Biochemist: The target is a YopX protein domain-containing protein from the Terrabacteria group.

Target sequence: MATMIKFRAWDKVTSSYRKVLEIEFYPDGELKKVKVAGLQRKGTITPDNLVLEQFTGLKDINGKEIYEGDILEVTIDGAVQADKYLVKHVWDPHVWIEESDGYYAVSKMKVQGNVHENPELLEEDK

Starting minibinder sequence: DDDDDDPAFFLEPDENGEMVVIMRPDATFPSKEDAIRRMRRKLRRNGFSEENVERNAEALRELLR

Predicted complex (target, then binder):
Amino acid sequence: MATMIKFRAWDKVTSSYRKVLEIEFYPDGELKKVKVAGLQRKGTITPDNLVLEQFTGLKDINGKEIYEGDILEVTIDGAVQADKYLVKHVWDPHVWIEESDGYYAVSKMKVQGNVHENPELLEEDK
Amino acid sequence: DDDDDDPAFFLEPDENGEMVVIMRPDATFPSKEDAIRRMRRKLRRNGFSEENVERNAEALRELLR
Repeated sequence: MATMIKFRAWDKVTSSYRKVLEIEFYPDGELKKVKVAGLQRKGTITPDNLVLEQFTGLKDINGKEIYEGDILEVTIDGAVQADKYLVKHVWDPHVWIEESDGYYAVSKMKVQGNVHENPELLEEDK
Repeated sequence: DDDDDDPAFFLEPDENGEMVVIMRPDATFPSKEDAIRRMRRKLRRNGFSEENVERNAEALRELLR
């Protein structure tokens, strides 16, 4: 199956997500800058001012694309397995699917927010 | 069609005249390894040293996790 390479960018300056249009590298492979779309106009973000988050290839129960940085509720056959699960790597949500498949069960994921806009979701007992 | 028209990878001079490697991340590949092979091919055809070809390939591999 073909692999879609897709990213979103958290823009630290504007405190908002931007659609990634292009990723530029210096000739020696160092990341130079990222060209992004936005509400106002296209722009570029230097590495110090952005966080790139890769699409995991999965969607949640509402059809929302799951990216690194998202915070999920994970259930298997109606039982909550994780309440505020931070997606740290693109393979993280795939592990839940593989585990439920091994028990002939169905995992469901719901995006509750992300680490940048909803850091409070990761706070203990508030 | 010639492989020089790879929609995912471009080489352009920046505002200072320095050549930069541009990737369009909305591309679809048979695998991550295929994406890396296409990048290597593009850079070699455009005169990059083998050292820099491999540095860029490593950077892409790290980006794609």

Structural biologist: Every structure and effect on binding here is a prediction model's informed guess, not a measurement.

Biochemist: What happens with the binder mutations Met19 to Pro, Ala27 to Tyr and Glu58 to Ala?

Structural biologist: Predicted binding is essentially unchanged. Tyr27 keeps the backbone hydrogen bond to target Ile5, and position 58 has no lasting contact either way. Pro19 settles against target Pro27, while binder Glu18 leaves it.

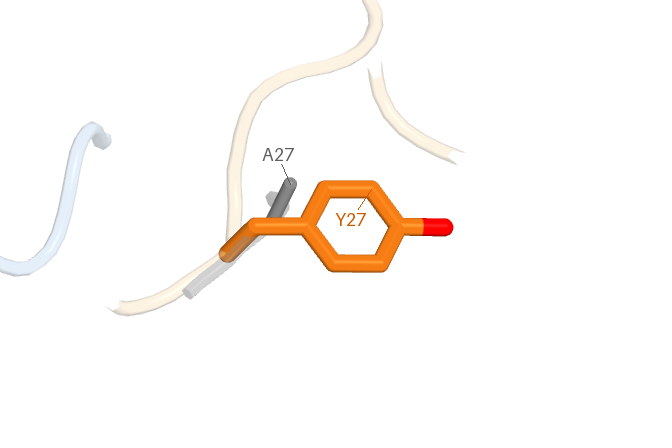
Ala27 to Tyr, with no target residue near enough to draw; close-ups show old side chains gray, new ones orange and target residues blue. In every panel, a dashed line is a polar contact in that particular model; the text follows the consensus of the predictions, so the two can differ.

Biochemist: And Val21 to Ile, Pro30 to Glu and Asn56 to Val?

Structural biologist: The model rates this level with the starting design. Ile21 adds side-chain contact with target Phe25, and Val56 trades a hydrogen bond to target Pro27 for nonpolar contact. Glu30 stays peripheral. Backbone bonds to target Ile5 disappear, so gains and losses may cancel.

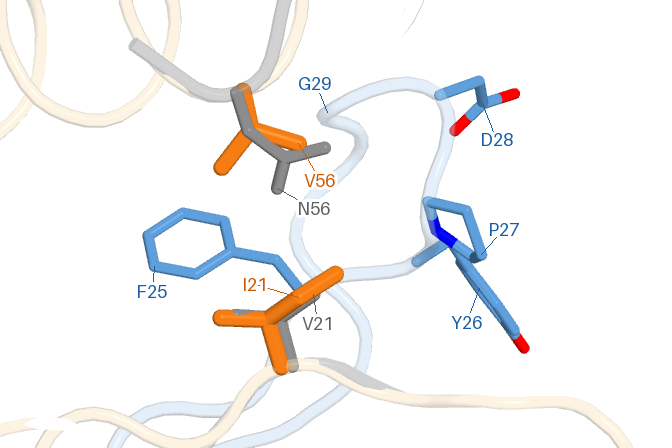
Val21 to Ile and Asn56 to Val beside target residues Phe25 to Gly29.

Biochemist: What about Arg55 to His with Arg65 to Pro?

Structural biologist: That mutant is far less likely to bind, by the model, which cannot place it reliably. In the incumbent, still the starting design, Arg55 lies against target Asp28 and Arg65 pairs with target Glu68. Either substitution could be responsible.

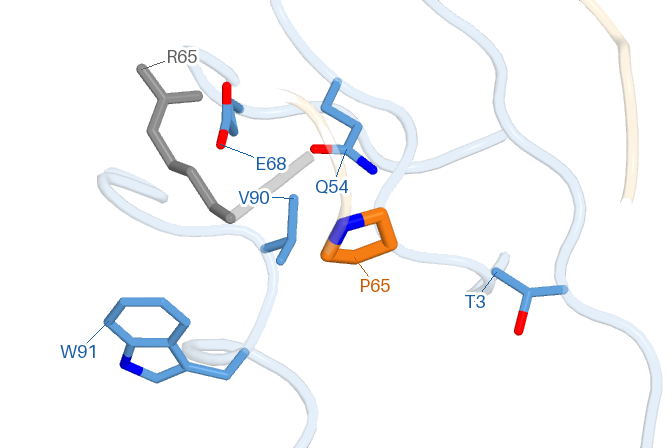
Arg65 to Pro, laid onto the earlier pose, near target Gln54, Glu68, Val90 and Trp91.

Biochemist: Met19 to Pro and Ala27 to Tyr, leaving Glu58 alone?

Structural biologist: Again, predicted binding hardly moves, so Glu58 appears to matter little. Pro19 only grazes target Pro27. Tyr27 bonds to target Ile5 through its backbone, which may explain why its ring adds nothing evident.

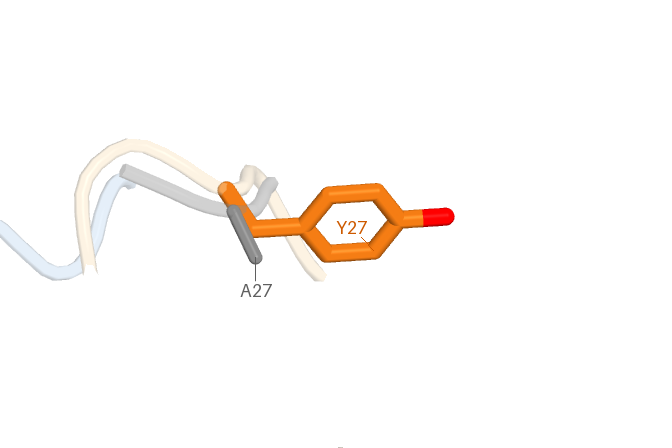
Ala27 to Tyr, with no target residue close enough to show.

Biochemist: How about Val20 to Arg, Val21 to Ala and Met23 to Phe?

Structural biologist: This mutant is predicted to bind more tightly and becomes the incumbent. All three sit on the binder's second strand. Where Val20 touched target Lys32, Arg20 forms a salt bridge with target Glu24, despite that lysine's nearby positive charge. Ala21 preserves the backbone bond to target Phe25. Phe23 retains methionine's contacts with target Ile23 and also reaches target Ile5. Charge pairing and fuller hydrophobic coverage could both contribute.

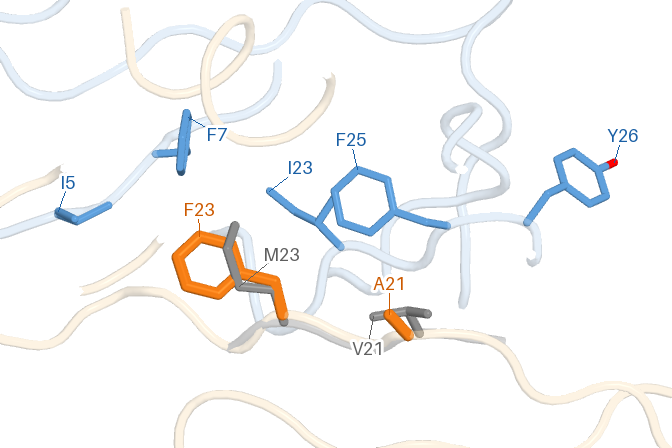
Met23 to Phe and Val21 to Ala with target Ile5, Phe7, Ile23, Phe25 and Tyr26.

Biochemist: On that background, Ala27 to Gln and Glu62 to Arg?

Structural biologist: Predicted binding tightens, and both mutations are kept. The contacts don't explain why: Gln27 makes alanine's backbone bond to target Ile5, and position 62 has no persistent target partner before or after.

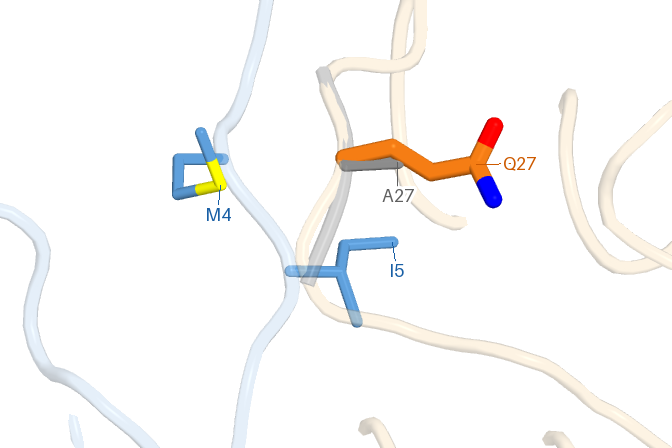
Ala27 to Gln beside target Met4 and Ile5.

Biochemist: What do Asp26 to Glu and Asn56 to Thr do?

Structural biologist: They weaken predicted binding. Glu26 preserves aspartate's contacts, including a salt bridge to target Lys19. Thr56 touches target Phe25 but loses the hydrogen bond to target Pro27. Val56 lost that bond in a tolerated mutant, so this is an incomplete explanation.

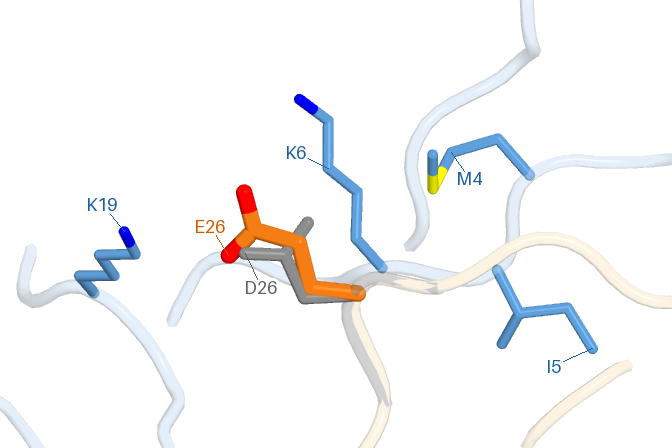
Asp26 to Glu with target Met4, Ile5, Lys6 and Lys19.

Biochemist: Arg20 to Tyr with Phe29 to Trp?

Structural biologist: The pair is predicted to bind much more weakly. Tyr20 still touches target Glu24 but cannot form the salt bridge. Trp29, on the third strand, keeps phenylalanine's contacts with target Thr3 and Ile5. The lost charge pair is a plausible cause, though tryptophan's bulk may also count.

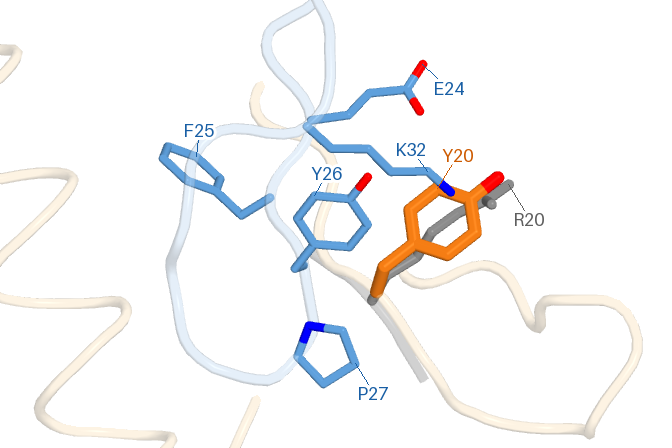
Arg20 to Tyr near target Glu24, Tyr26, Pro27 and Lys32.

Biochemist: And Ala21 to Met with Leu63 to Met?

Structural biologist: The model sees no real difference, so the incumbent stays. Met21 adds contact with target Phe25. Met63, on the second helix, covers target Phe7, Ile23 and Phe25 as leucine does and reaches target Leu52, but backbone bonds to target Gln54 vanish. This greasy patch seems to accept either side chain.

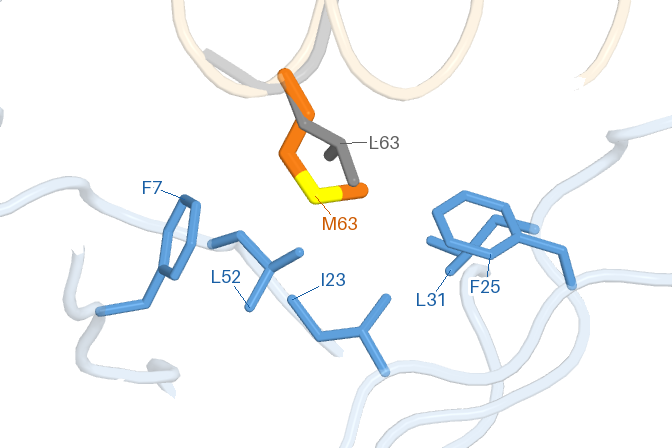
Leu63 to Met among target Phe7, Ile23, Phe25, Leu31 and Leu52.

Biochemist: What of Phe23 to Gln, Leu64 to Phe and Arg65 to Lys?

Structural biologist: Binding becomes far less likely, by the model, and no dependable complex emerges. Polar Gln23 would replace a ring resting on target Ile5 and Ile23, while Phe64 might crowd target Ile5 and Phe7. Lys65 at least conserves the charge. Their effects can't be separated.

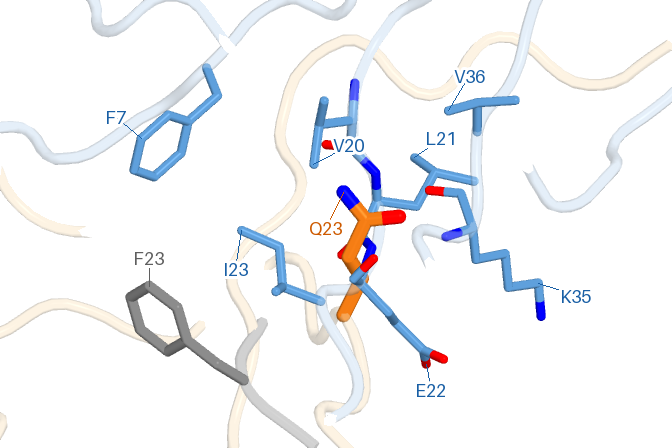
Phe23 to Gln, laid onto the earlier pose, near target Phe7, Glu22 and Ile23.

Biochemist: Ala21 to Lys with Phe23 to Tyr?

Structural biologist: The predicted chance of binding drops sharply, with no trustworthy arrangement. Tyr23 would bring a hydroxyl toward the target's isoleucines, and Lys21 a charge beside target Phe25. Either could be costly on a nonpolar surface.

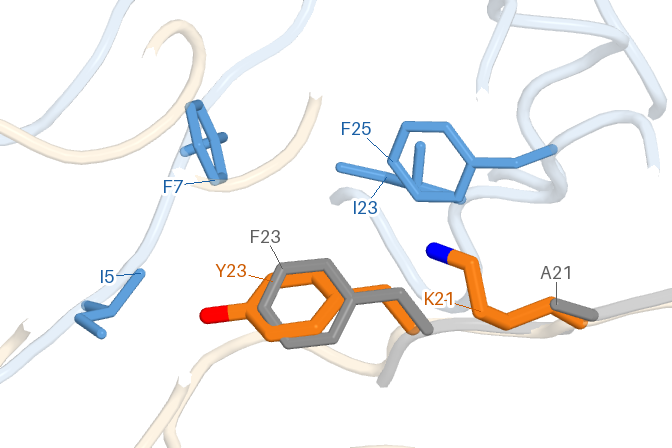
Phe23 to Tyr and Ala21 to Lys with target Ile5, Phe7, Ile23 and Phe25.

Biochemist: What if the binder's Lys32 and Leu64 both go to Ala?

Structural biologist: The mutant is predicted to bind more weakly. Leu64 rests on target Ile5 and Phe7, whereas alanine scarcely reaches the surface. Binder Lys32 only skims the target to begin with, so lost hydrophobic contact at 64 seems the likelier cause.

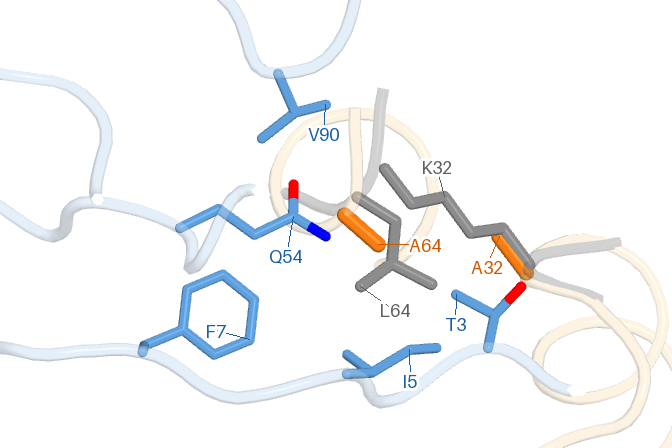
Leu64 to Ala and Lys32 to Ala near target Ile5, Phe7, Gln54 and Val90.

Biochemist: Asn56 to Lys with Arg65 to Pro?

Structural biologist: Predicted binding is much weaker. Lys56 bonds to the backbone of target Tyr26 and Pro27 but leaves target Gly29, and Pro65 gives up the salt bridge to target Glu68. Both Pro65 mutants fare badly, perhaps because proline constrains the helix end, though neither isolates it.

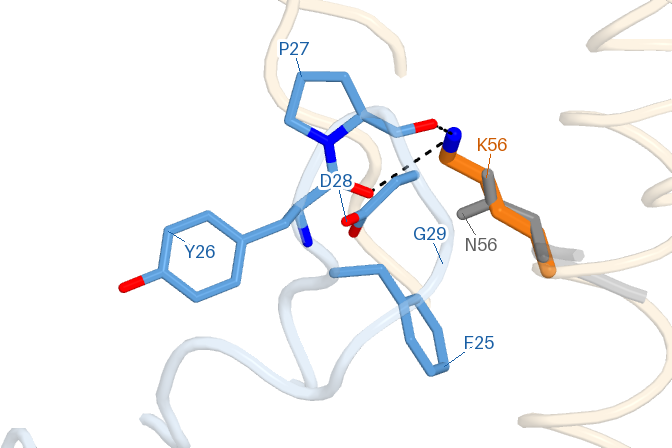
Asn56 to Lys beside target residues Phe25 to Gly29.

Biochemist: And Pro30 to Lys with Arg65 to Met?

Structural biologist: This one is more likely to bind, by the model, and takes over as incumbent. Lys30, like proline, only brushes the target's N-terminus. Met65 drops the salt bridge and grazes target Trp91, while binder Lys32 gains contact with target Ile5. That hardly explains the gain, but the bridge looks dispensable.

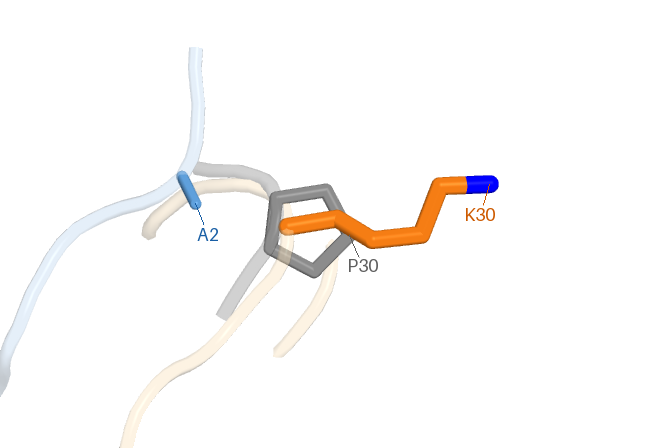
Pro30 to Lys near target Ala2.

Biochemist: What about Asn52 to Phe, with Met65 back to Arg?

Structural biologist: Weaker binding is predicted, although Arg65 recovers its salt bridge to target Glu68. Asn52 hydrogen-bonds to the backbone of target Pro27 and touches target Asp28; Phe52 merely leans on the proline. Binder Glu18 and Arg20 also lose contact with that loop.

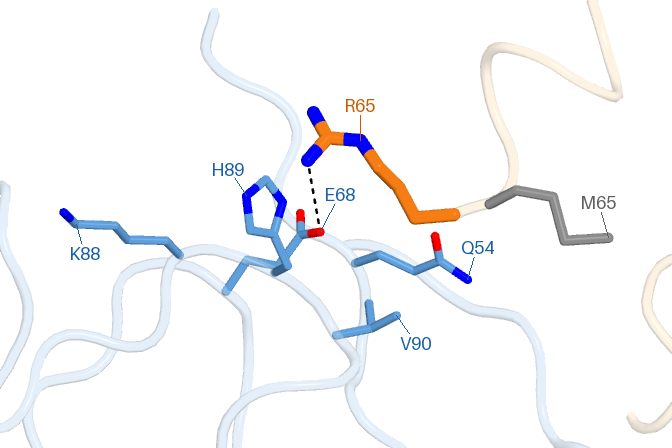
Met65 to Arg near target Gln54, Glu68 and Val90.

Biochemist: Met19 to Pro with Asn52 to Phe?

Structural biologist: This too is predicted to bind more weakly, with the same losses around target Pro27. Pro19 remains marginal and was tolerated earlier, so suspicion falls on Phe52, whose ring may disturb the fit around the loop.

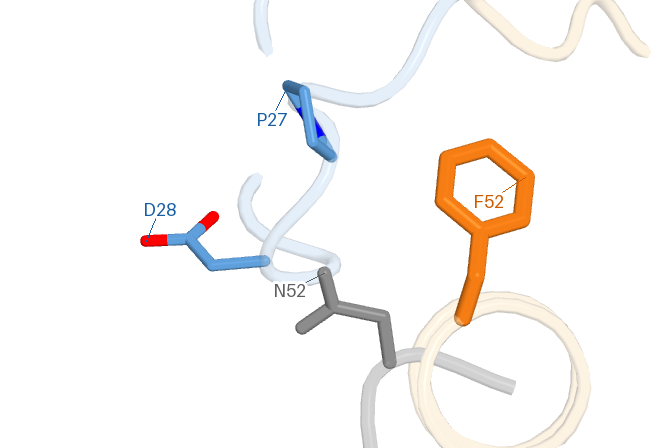
Asn52 to Phe beside target Pro27 and Asp28.

Biochemist: Glu18 to Leu with Asn52 to Met?

Structural biologist: The prediction matches the incumbent's, which stays. Leu18 touches target Pro27 as glutamate does. Met52 loses the hydrogen bond but holds on to target Asp28, suggesting that phenylalanine's trouble is shape more than the missing bond.

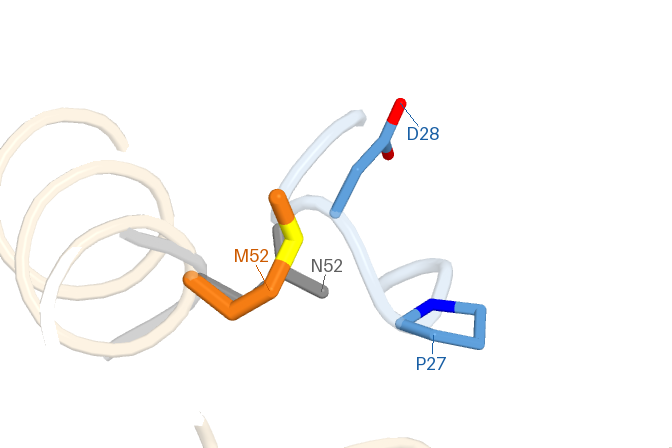
Asn52 to Met beside target Pro27 and Asp28.

Biochemist: And Glu18 to Asp with Ala59 to Ser?

Structural biologist: Modelled binding stays about the same, so neither is adopted. Asp18 still meets target Pro27. Ser59 remains against target Phe25 and adds a hydrogen bond to the backbone of target Gly29, which may only repay the cost of shedding water.

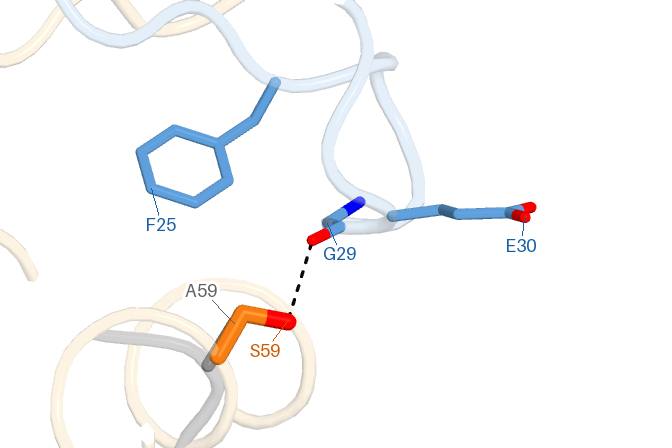
Ala59 to Ser with target Phe25, Gly29 and Glu30.

Biochemist: Phe23 to His with Phe29 to Trp?

Structural biologist: By the model, this mutant is far less likely to bind and has no convincing placement. Both phenylalanines normally cover target Ile5. Histidine is more polar and tryptophan larger, and either might spoil that fit.

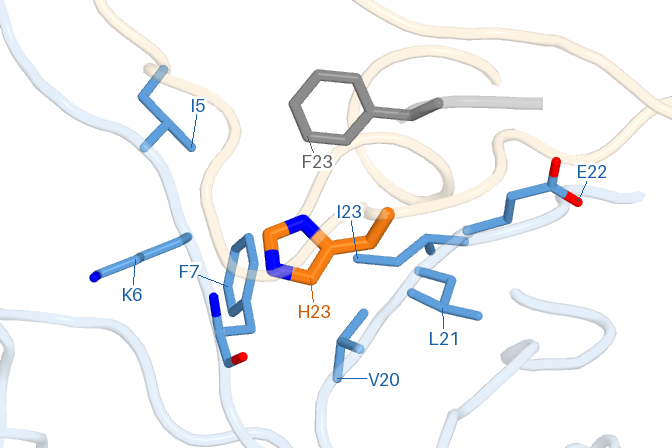
Phe23 to His, laid onto the earlier pose, near target Ile5, Phe7 and Ile23.

Biochemist: Which design comes out best overall?

Structural biologist: The one carrying Arg20, Ala21, Phe23, Gln27, Lys30, Arg62 and Met65. It is predicted to bind far more tightly than the start, with a confidently modelled interface.

Final sequence: DDDDDDPAFFLEPDENGEMRAIFRPDQTFKSKEDAIRRMRRKLRRNGFSEENVERNAEALRRLLM

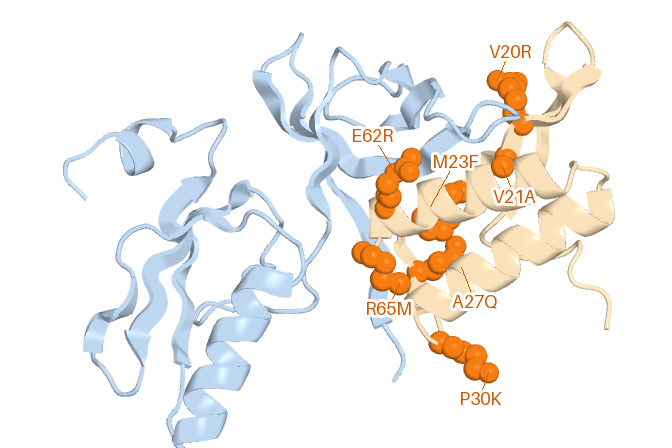
The final complex, target pale blue and binder pale orange, with side chains that differ from the start as orange spheres.

Biochemist: So what does this target want from a binder?

Structural biologist: The predictions favor strands that pair with its backbone: binder positions 21 and 23 with target Phe25 and Ile23, and 26, 27 and 29 with target Ile5 and Thr3. They favor covering the target's hydrophobic Ile5, Phe7, Ile23 and Phe25 with phenylalanines at binder 23 and 29, leucine or methionine at 63, leucine at 64 and a small residue at 59.

Around that core, they favor binder Arg20 opposite target Glu24, Asp26 opposite target Lys19, and asparagines at 52 and 56 along the target's Pro27 loop, though Met52 and Val56 appear tolerated. Binder positions 18, 19 and 27 seem permissive.

They disfavor more polar residues at binder 23, tryptophan at 29, phenylalanine at 52, alanine at 64 and proline at 65. Each of those appears only alongside other mutations, so the warnings are inferences.